Student: The target is the bacterial ribosomal silencing factor RsfS: MEGAILARRIVDLLADRQAEDILLLDIGKVTLFADYFVIASAETTRQMRALCDALDSELAKDGITPYGREGEPDSGWILLDLGDVIVHIFAPDERNFYDLEGLYRAATPVVRIQ

The starting antibody Fv, numbered sequentially along each chain, is: VH: DVQLQESGPSLVKPSQTLSLTCSVTGDSIALQVWSWIRKFPGNRLEYMGYVMWDGSAYYNPSLKSRISITRDTSKNQYYLDLNSVTTEDTATYYCANLDRGYWGQGTLVTVSA VL: DIVLTQSPATLSVTPGNSVSLSCRASQSISDNLHWYQQKSHESPRLLIKFATQLMSGIPSRFSGSGSGTDFTLSINSVETEDFGMYFCQQSYTNTLTFGGGTKLEIK

Predicted starting complex, target first:
Amino acid sequence: MEGAILARRIVDLLADRQAEDILLLDIGKVTLFADYFVIASAETTRQMRALCDALDSELAKDGITPYGREGEPDSGWILLDLGDVIVHIFAPDERNFYDLEGLYRAATPVVRIQ
Amino acid sequence: DVQLQESGPSLVKPSQTLSLTCSVTGDSIALQVWSWIRKFPGNRLEYMGYVMWDGSAYYNPSLKSRISITRDTSKNQYYLDLNSVTTEDTATYYCANLDRGYWGQGTLVTVSA
Amino acid sequence: DIVLTQSPATLSVTPGNSVSLSCRASQSISDNLHWYQQKSHESPRLLIKFATQLMSGIPSRFSGSGSGTDFTLSINSVETEDFGMYFCQQSYTNTLTFGGGTKLEIK
């Protein structure tokens, strides 16, 4: 599955599961190592765990195995490495603290869903 | 300001493991990609590998059986281990963030009996 | 591996003159080419990302052009601080590679 198509699919899955403030960034001209970030917020540890489980289930149906995973729902930040697409799910406080959007401010926003 | 600094031995004997540390200040190593590059006598640059956002690493195939790159986000450091060195591994070693253009000062490592 | 061939190997120039440095890739790499300067006893300094994106803090006399296989770094009105080695580097594949370098020296 091509990176842009995969990234938009991840956005749709997160939106369907009511993740908040979903942002798709084209980072292909900012980093040498990936093409897209998908960034979203989850209000609670329970919601974060549910989003991760839903992503794992839906990606498995497509035959997609992540290259790696970092973080835990209790930590307020989860990273899922899908190669060309990197998914970040944050609790709201951690999203503000890490300020990933500021770190990659040169990137082009493609989609934003409140 | 972001600073990268390599540390480790300047002299290593053949067959030993070369171990280097990159200490990063002024920025977190989380959420970014961090590389090791070396420069041989004669100005040839070789990309060795990197540690990714998720802590996994990519290695140049020419080094894959001998190299390990790891990180410790709590210390804000990442590491290079190069096993079974020979005199051909004599080089200046750099840690770098290639996306941002940040490089350490470089450390010369000589492999000699 | 993708081979980057830089030419010339050495370029002698009088300050004030303009120069162009060539980097040729062994296959198309789109715009995934980056330029570095390295002076004696210093670390490489990133000048240009993605063929044409001038990095913050780099003088506007530096510019990059090209795509595919042929890339050029241009220095308009060379200054004495510009002498040193120049390397191109590709990121089209995970096995990043560097060119052999061009030495820019005073004539």

Tutor: Every structure here, and every gain, loss or tie in binding, is computed rather than measured.

Student: Can the heavy-chain D54S design out-bind the starting one?

Tutor: Yes, it is predicted to. Asp54 in CDR-H2 lies against the target's Gly68 and Asp81, putting two negative charges close together. Neutral serine only grazes Glu70 and Leu79, but probably relieves that repulsion. Heavy-chain Leu98 also gains contact with the target's Leu32 and Phe33. We keep D54S.

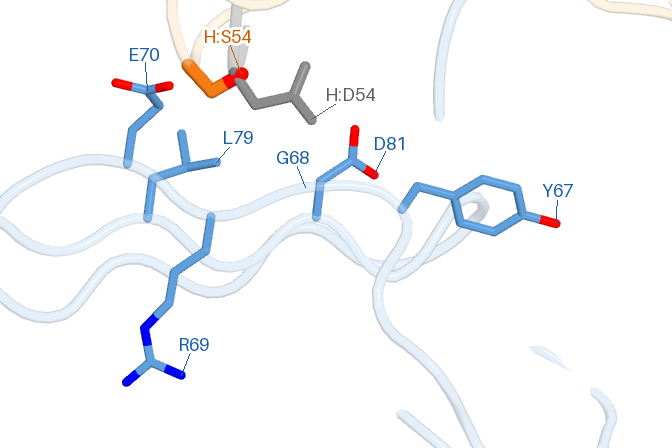
Heavy-chain D54S near target Gly68, Glu70, Leu79 and Asp81, with the old side chain gray, the new one orange and target residues blue. The close-ups each come from a single predicted structure, whose polar contacts are dashed; the text follows the consensus of the predictions, so the two can differ.

Student: What is the expected outcome of heavy-chain L31F relative to the best design so far?

Tutor: Likely improved. Leu31 in CDR-H1 touches the target's Trp77, Tyr98 and Leu100, and its backbone hydrogen-bonds to Tyr104. Phenylalanine retains all that and reaches His88 and Phe90, apparently filling this aromatic pocket better. Heavy-chain Arg71 also regains a salt bridge to the target's Glu70. L31F carries forward.

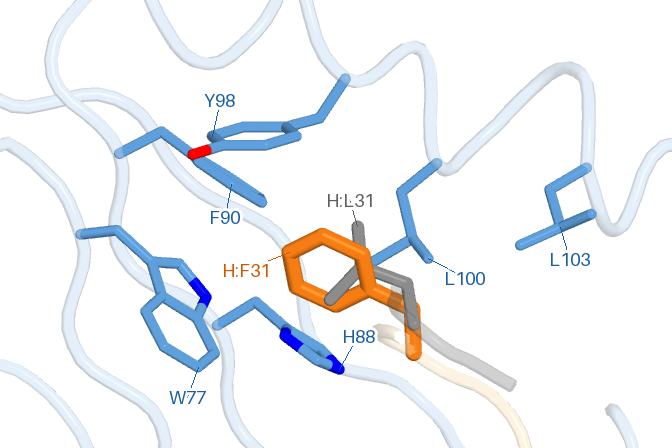
Heavy-chain L31F among target Trp77, His88, Phe90, Tyr98 and Leu100.

Student: Should I prioritize heavy-chain F31Y?

Tutor: No, predicted binding falls sharply. Tyrosine still touches the target's Trp77 and hydrogen-bonds to Tyr98, but loses His88, Phe90, Leu100 and the backbone bond to Tyr104. The added hydroxyl may stop the ring from seating properly. Phe31 stays.

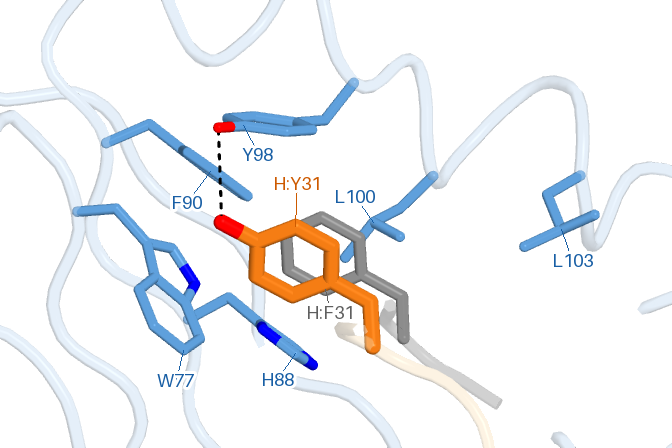
Heavy-chain F31Y with target Trp77, His88, Phe90, Tyr98 and Leu100.

Student: Does heavy-chain R100W disrupt association with the target?

Tutor: No, modelled association is essentially unaffected. Arg100 in CDR-H3 just brushes the target's Leu103, whereas tryptophan rests against Val30 and Tyr104. The added contact brings no clear benefit, so arginine remains.

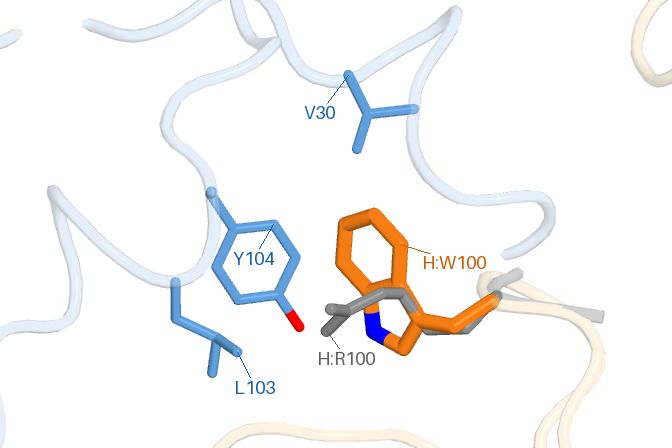
Heavy-chain R100W beside target Val30, Leu103 and Tyr104.

Student: How does heavy-chain L98Y compare with the best design so far in affinity?

Tutor: It falls far short in the prediction. Leu98 in CDR-H3 meets the target's Leu32 and Phe33. Tyrosine retains only Leu32, and light-chain Lys49 loses its hydrogen bond to the target's Val30 backbone. The bulky, polar-tipped ring may disturb the surrounding fit, so we keep leucine.

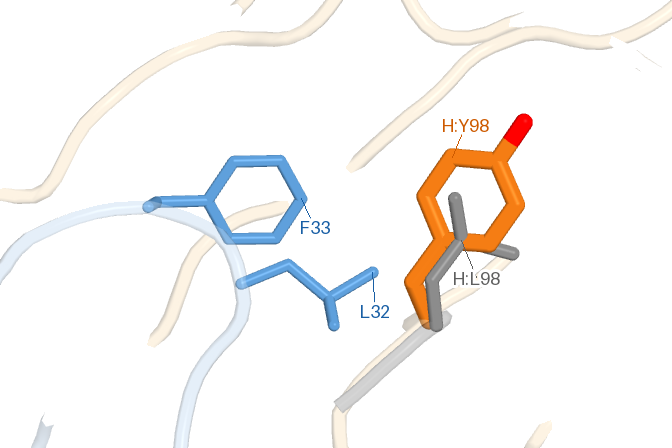
Heavy-chain L98Y beside target Leu32 and Phe33.

Student: Tell me if heavy-chain L98I compromises binding.

Tutor: No, predicted binding is intact, though no better. Isoleucine has leucine's size and hydrophobicity, and it touches the same target residues, Leu32 and Phe33. Leu98 stays.

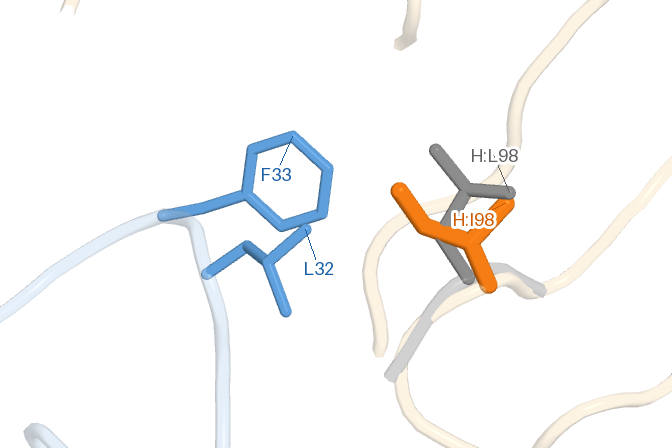
Heavy-chain L98I with target Leu32 and Phe33.

Student: Can heavy-chain A30L with M52S beat the best design so far?

Tutor: Yes, the pair is expected to. In CDR-H1, Ala30 grazes the target's Leu103, and leucine adds only light contact with Trp77 and Tyr98. In CDR-H2, Met52 hardly reaches the target's Asp81, while serine hydrogen-bonds to it. A hydroxyl suits that carboxylate, but the mutations arrive together, so neither can be given the credit. Both carry forward.

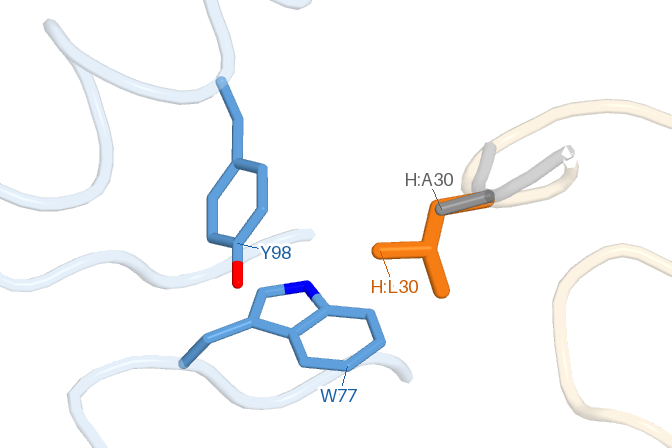
Heavy-chain A30L near target Trp77 and Tyr98.

Student: What is the expected outcome of heavy-chain L98I on this new background?

Tutor: Likely comparable again. Both side chains lie against the target's Leu32 and Phe33, so the position of the branch seems to matter little. It is not adopted.

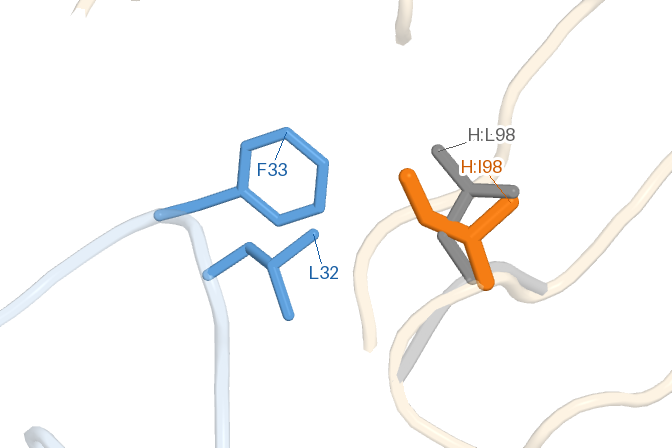
Heavy-chain L98I next to target Leu32 and Phe33.

Student: Is light-chain Q89E worth prioritizing?

Tutor: Not particularly; computed binding is about the same. Glutamine and glutamate at this CDR-L3 position both only skim the target's Leu32, perhaps too lightly for the new charge to matter. Gln89 remains.

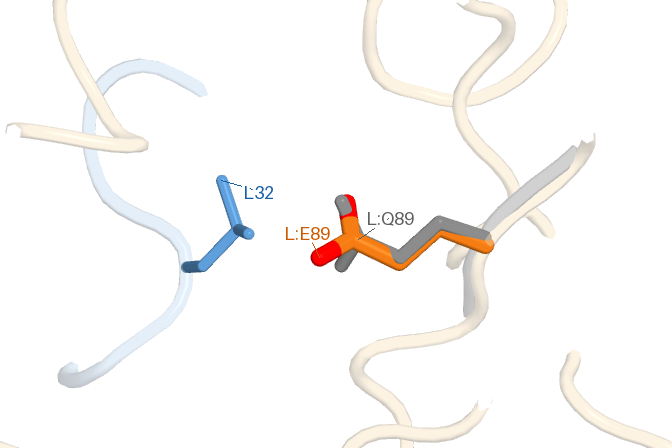
Light-chain Q89E near target Leu32.

Student: Do light-chain D31F and S91D together disrupt association?

Tutor: Yes, severely in the prediction, and no reliable bound arrangement emerges. Asp31 in CDR-L1 forms a salt bridge with the target's Lys29, which phenylalanine cannot make. Ser91 in CDR-L3 sits against the target's Leu32, where aspartate would put a charge beside a hydrophobic group. Either or both could be responsible, and neither is kept.

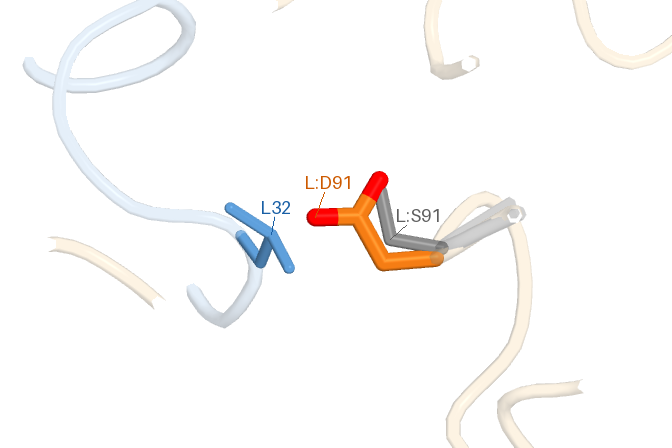
Light-chain S91D near target Leu32, with the variant laid onto the earlier design's pose.

Student: How does the affinity of heavy-chain D99E compare with the best design so far?

Tutor: It is predicted to be much weaker. Asp99 in CDR-H3 hydrogen-bonds to the target's Thr31 and the Leu32 backbone, and touches Phe33. Glutamate preserves all of this. Heavy-chain Leu98 loses the target's Phe33, while heavy-chain Ser56 gains a bond to its Tyr67 backbone. These shifts hardly explain so large a drop, though the longer side chain may strain the loop. Asp99 stays.

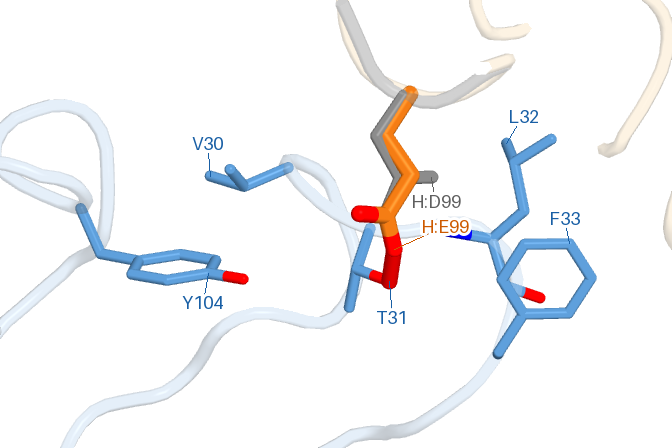
Heavy-chain D99E with target Thr31, Leu32 and Phe33.

Student: Tell me whether heavy-chain L98Y compromises binding now that Leu30 and Ser52 are in place.

Tutor: Yes, modelled binding again drops steeply. This time tyrosine touches both Leu32 and Phe33 on the target, so losing Phe33 cannot be the general explanation. Heavy-chain Ser56 gains a bond to the target's Tyr67 backbone, and light-chain Lys49 switches from its Val30 backbone to that of Lys29. Both tyrosine designs lose the Val30 bond, which is consistent with crowding. We keep Leu98.

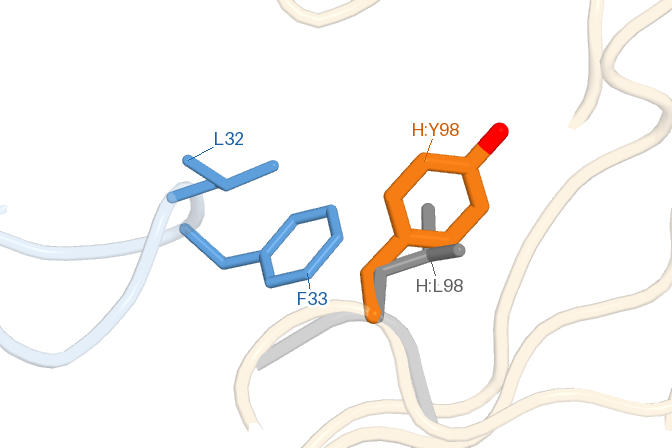
Heavy-chain L98Y against target Leu32 and Phe33.

Student: Can heavy-chain S56T with R100W out-bind the best design so far?

Tutor: No, the prediction is a tie. Ser56 in CDR-H2 brushes the target's Tyr67 and Asp81, and threonine adds only a glancing contact with Gly68. Trp100 trades arginine's contact with the target's Leu103 for Val30 and Tyr104. Neither position seems demanding, and neither mutation is retained.

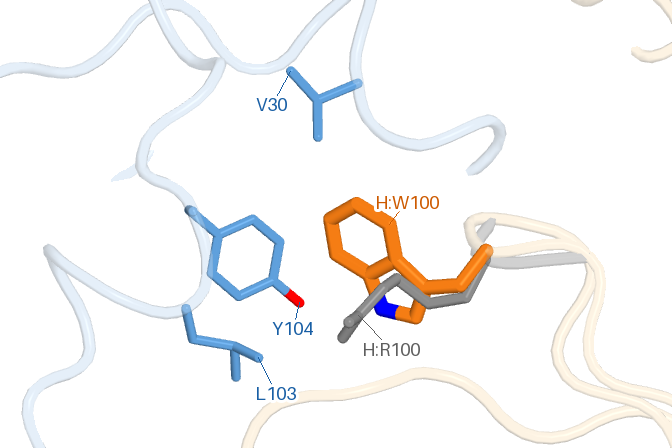
Heavy-chain R100W near target Val30, Leu103 and Tyr104.

Student: What outcome is expected for heavy-chain W53Y?

Tutor: Likely comparable to the best design so far. Trp53 in CDR-H2 nestles among the target's Thr31, Phe33, Ala34, Phe37, Leu79 and Ile86, and hydrogen-bonds to Tyr104. Tyrosine gives up Phe33 and bonds to Thr31 instead of Tyr104, retaining the rest. Either ring appears to suit this largely hydrophobic patch. Trp53 remains.

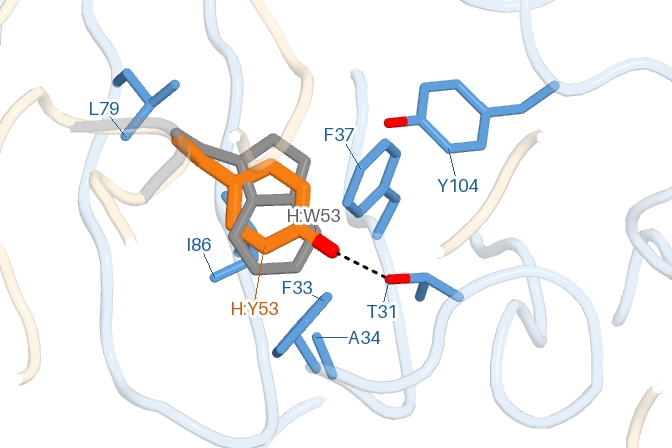
Heavy-chain W53Y among target Thr31, Phe33, Ala34, Phe37, Leu79, Ile86 and Tyr104.

Student: Should I put heavy-chain Y50M high on my list?

Tutor: There is no particular reason to; predicted binding barely moves. Methionine leans on the target's Phe33 as Tyr50 does, suggesting that a nonpolar surface suffices here without a ring. Tyr50 stays.

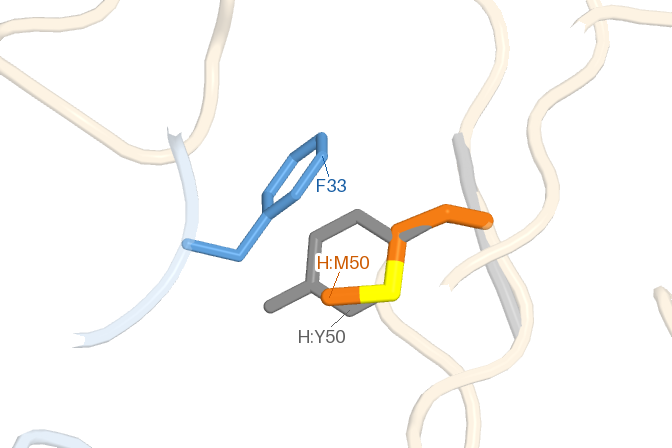
Heavy-chain Y50M beside target Phe33.

Student: Does heavy-chain S52T with S54T disrupt association?

Tutor: No, computed association is about unchanged. Thr52 loses serine's hydrogen bond to the target's Asp81. Thr54 adds Leu79 and Asp81 to the Gly68 and Arg69 that serine now touches, while heavy-chain Trp53 loses the target's Thr31. Gains and losses may cancel, or that hydrogen bond may matter little. Both serines remain.

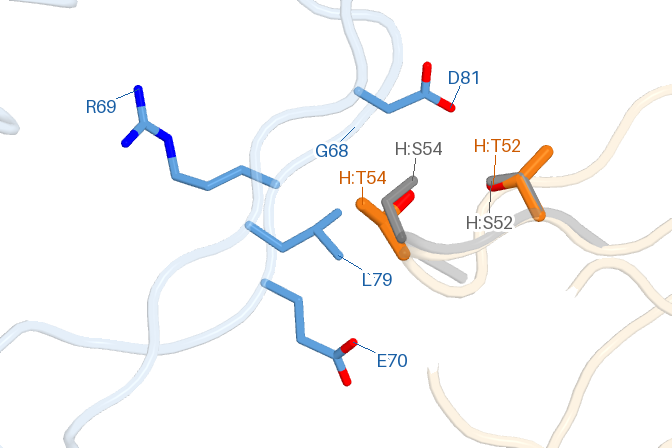
Heavy-chain S52T and S54T near target Gly68, Arg69, Leu79 and Asp81.

Student: How does heavy-chain L98M compare with the best design so far in affinity?

Tutor: The two match closely in the prediction. Methionine retains the target's Phe33 but loses Leu32. Like isoleucine, it is nonpolar and near leucine's size, which seems more important than any single contact. Leu98 stays.

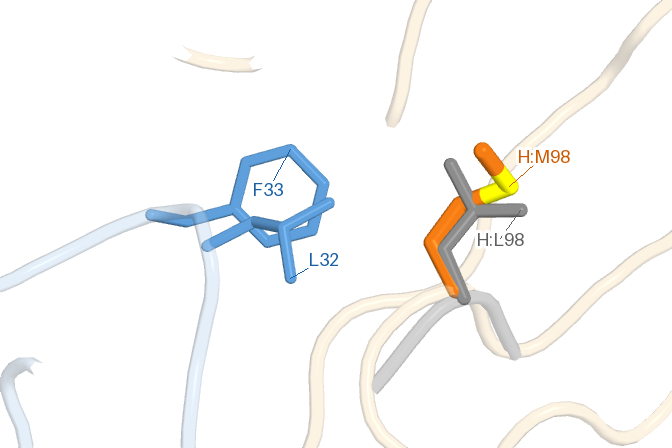
Heavy-chain L98M with target Leu32 and Phe33.

Student: Which design is best overall?

Tutor: The one with heavy-chain A30L, L31F, M52S and D54S. It has a confidently modelled interface and is predicted to bind far better than the starting design: VH: DVQLQESGPSLVKPSQTLSLTCSVTGDSILFQVWSWIRKFPGNRLEYMGYVSWSGSAYYNPSLKSRISITRDTSKNQYYLDLNSVTTEDTATYYCANLDRGYWGQGTLVTVSA VL: DIVLTQSPATLSVTPGNSVSLSCRASQSISDNLHWYQQKSHESPRLLIKFATQLMSGIPSRFSGSGSGTDFTLSINSVETEDFGMYFCQQSYTNTLTFGGGTKLEIK

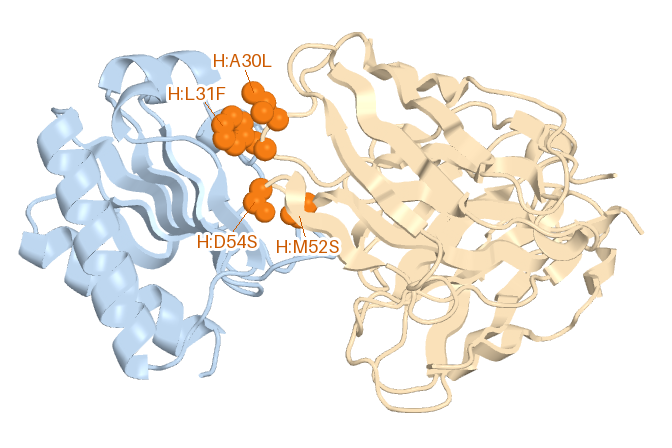
The whole final complex, with the target pale blue, the binder pale orange and side chains that differ from the start as orange spheres.

Student: What does this target want from a binder?

Tutor: The predictions favor well-fitted hydrophobic groups in three places. The target's pocket around Trp77, Phe90 and Tyr98 prefers phenylalanine at heavy-chain 31. Its Phe37, Leu79 and Ile86 patch accepts tryptophan or tyrosine at heavy-chain 53. Its Leu32 and Phe33 suit leucine, isoleucine or methionine at heavy-chain 98, with heavy-chain Val33 and Tyr50 and light-chain His34, Phe50 and Leu96 gathered around them.

Near the target's Asp81, the predictions favor small, neutral residues at heavy-chain 52 and 54, with Ser52 supported only alongside Leu30. They also favor keeping the short heavy-chain Asp99 against the target's Thr31 and Leu32. The best design retains salt bridges from light-chain Asp31 to the target's Lys29 and from heavy-chain Arg71 to its Glu70.

The choices they disfavor are aspartate at heavy-chain 54, tyrosine at heavy-chain 31 or 98, glutamate at heavy-chain 99, and light-chain D31F combined with S91D.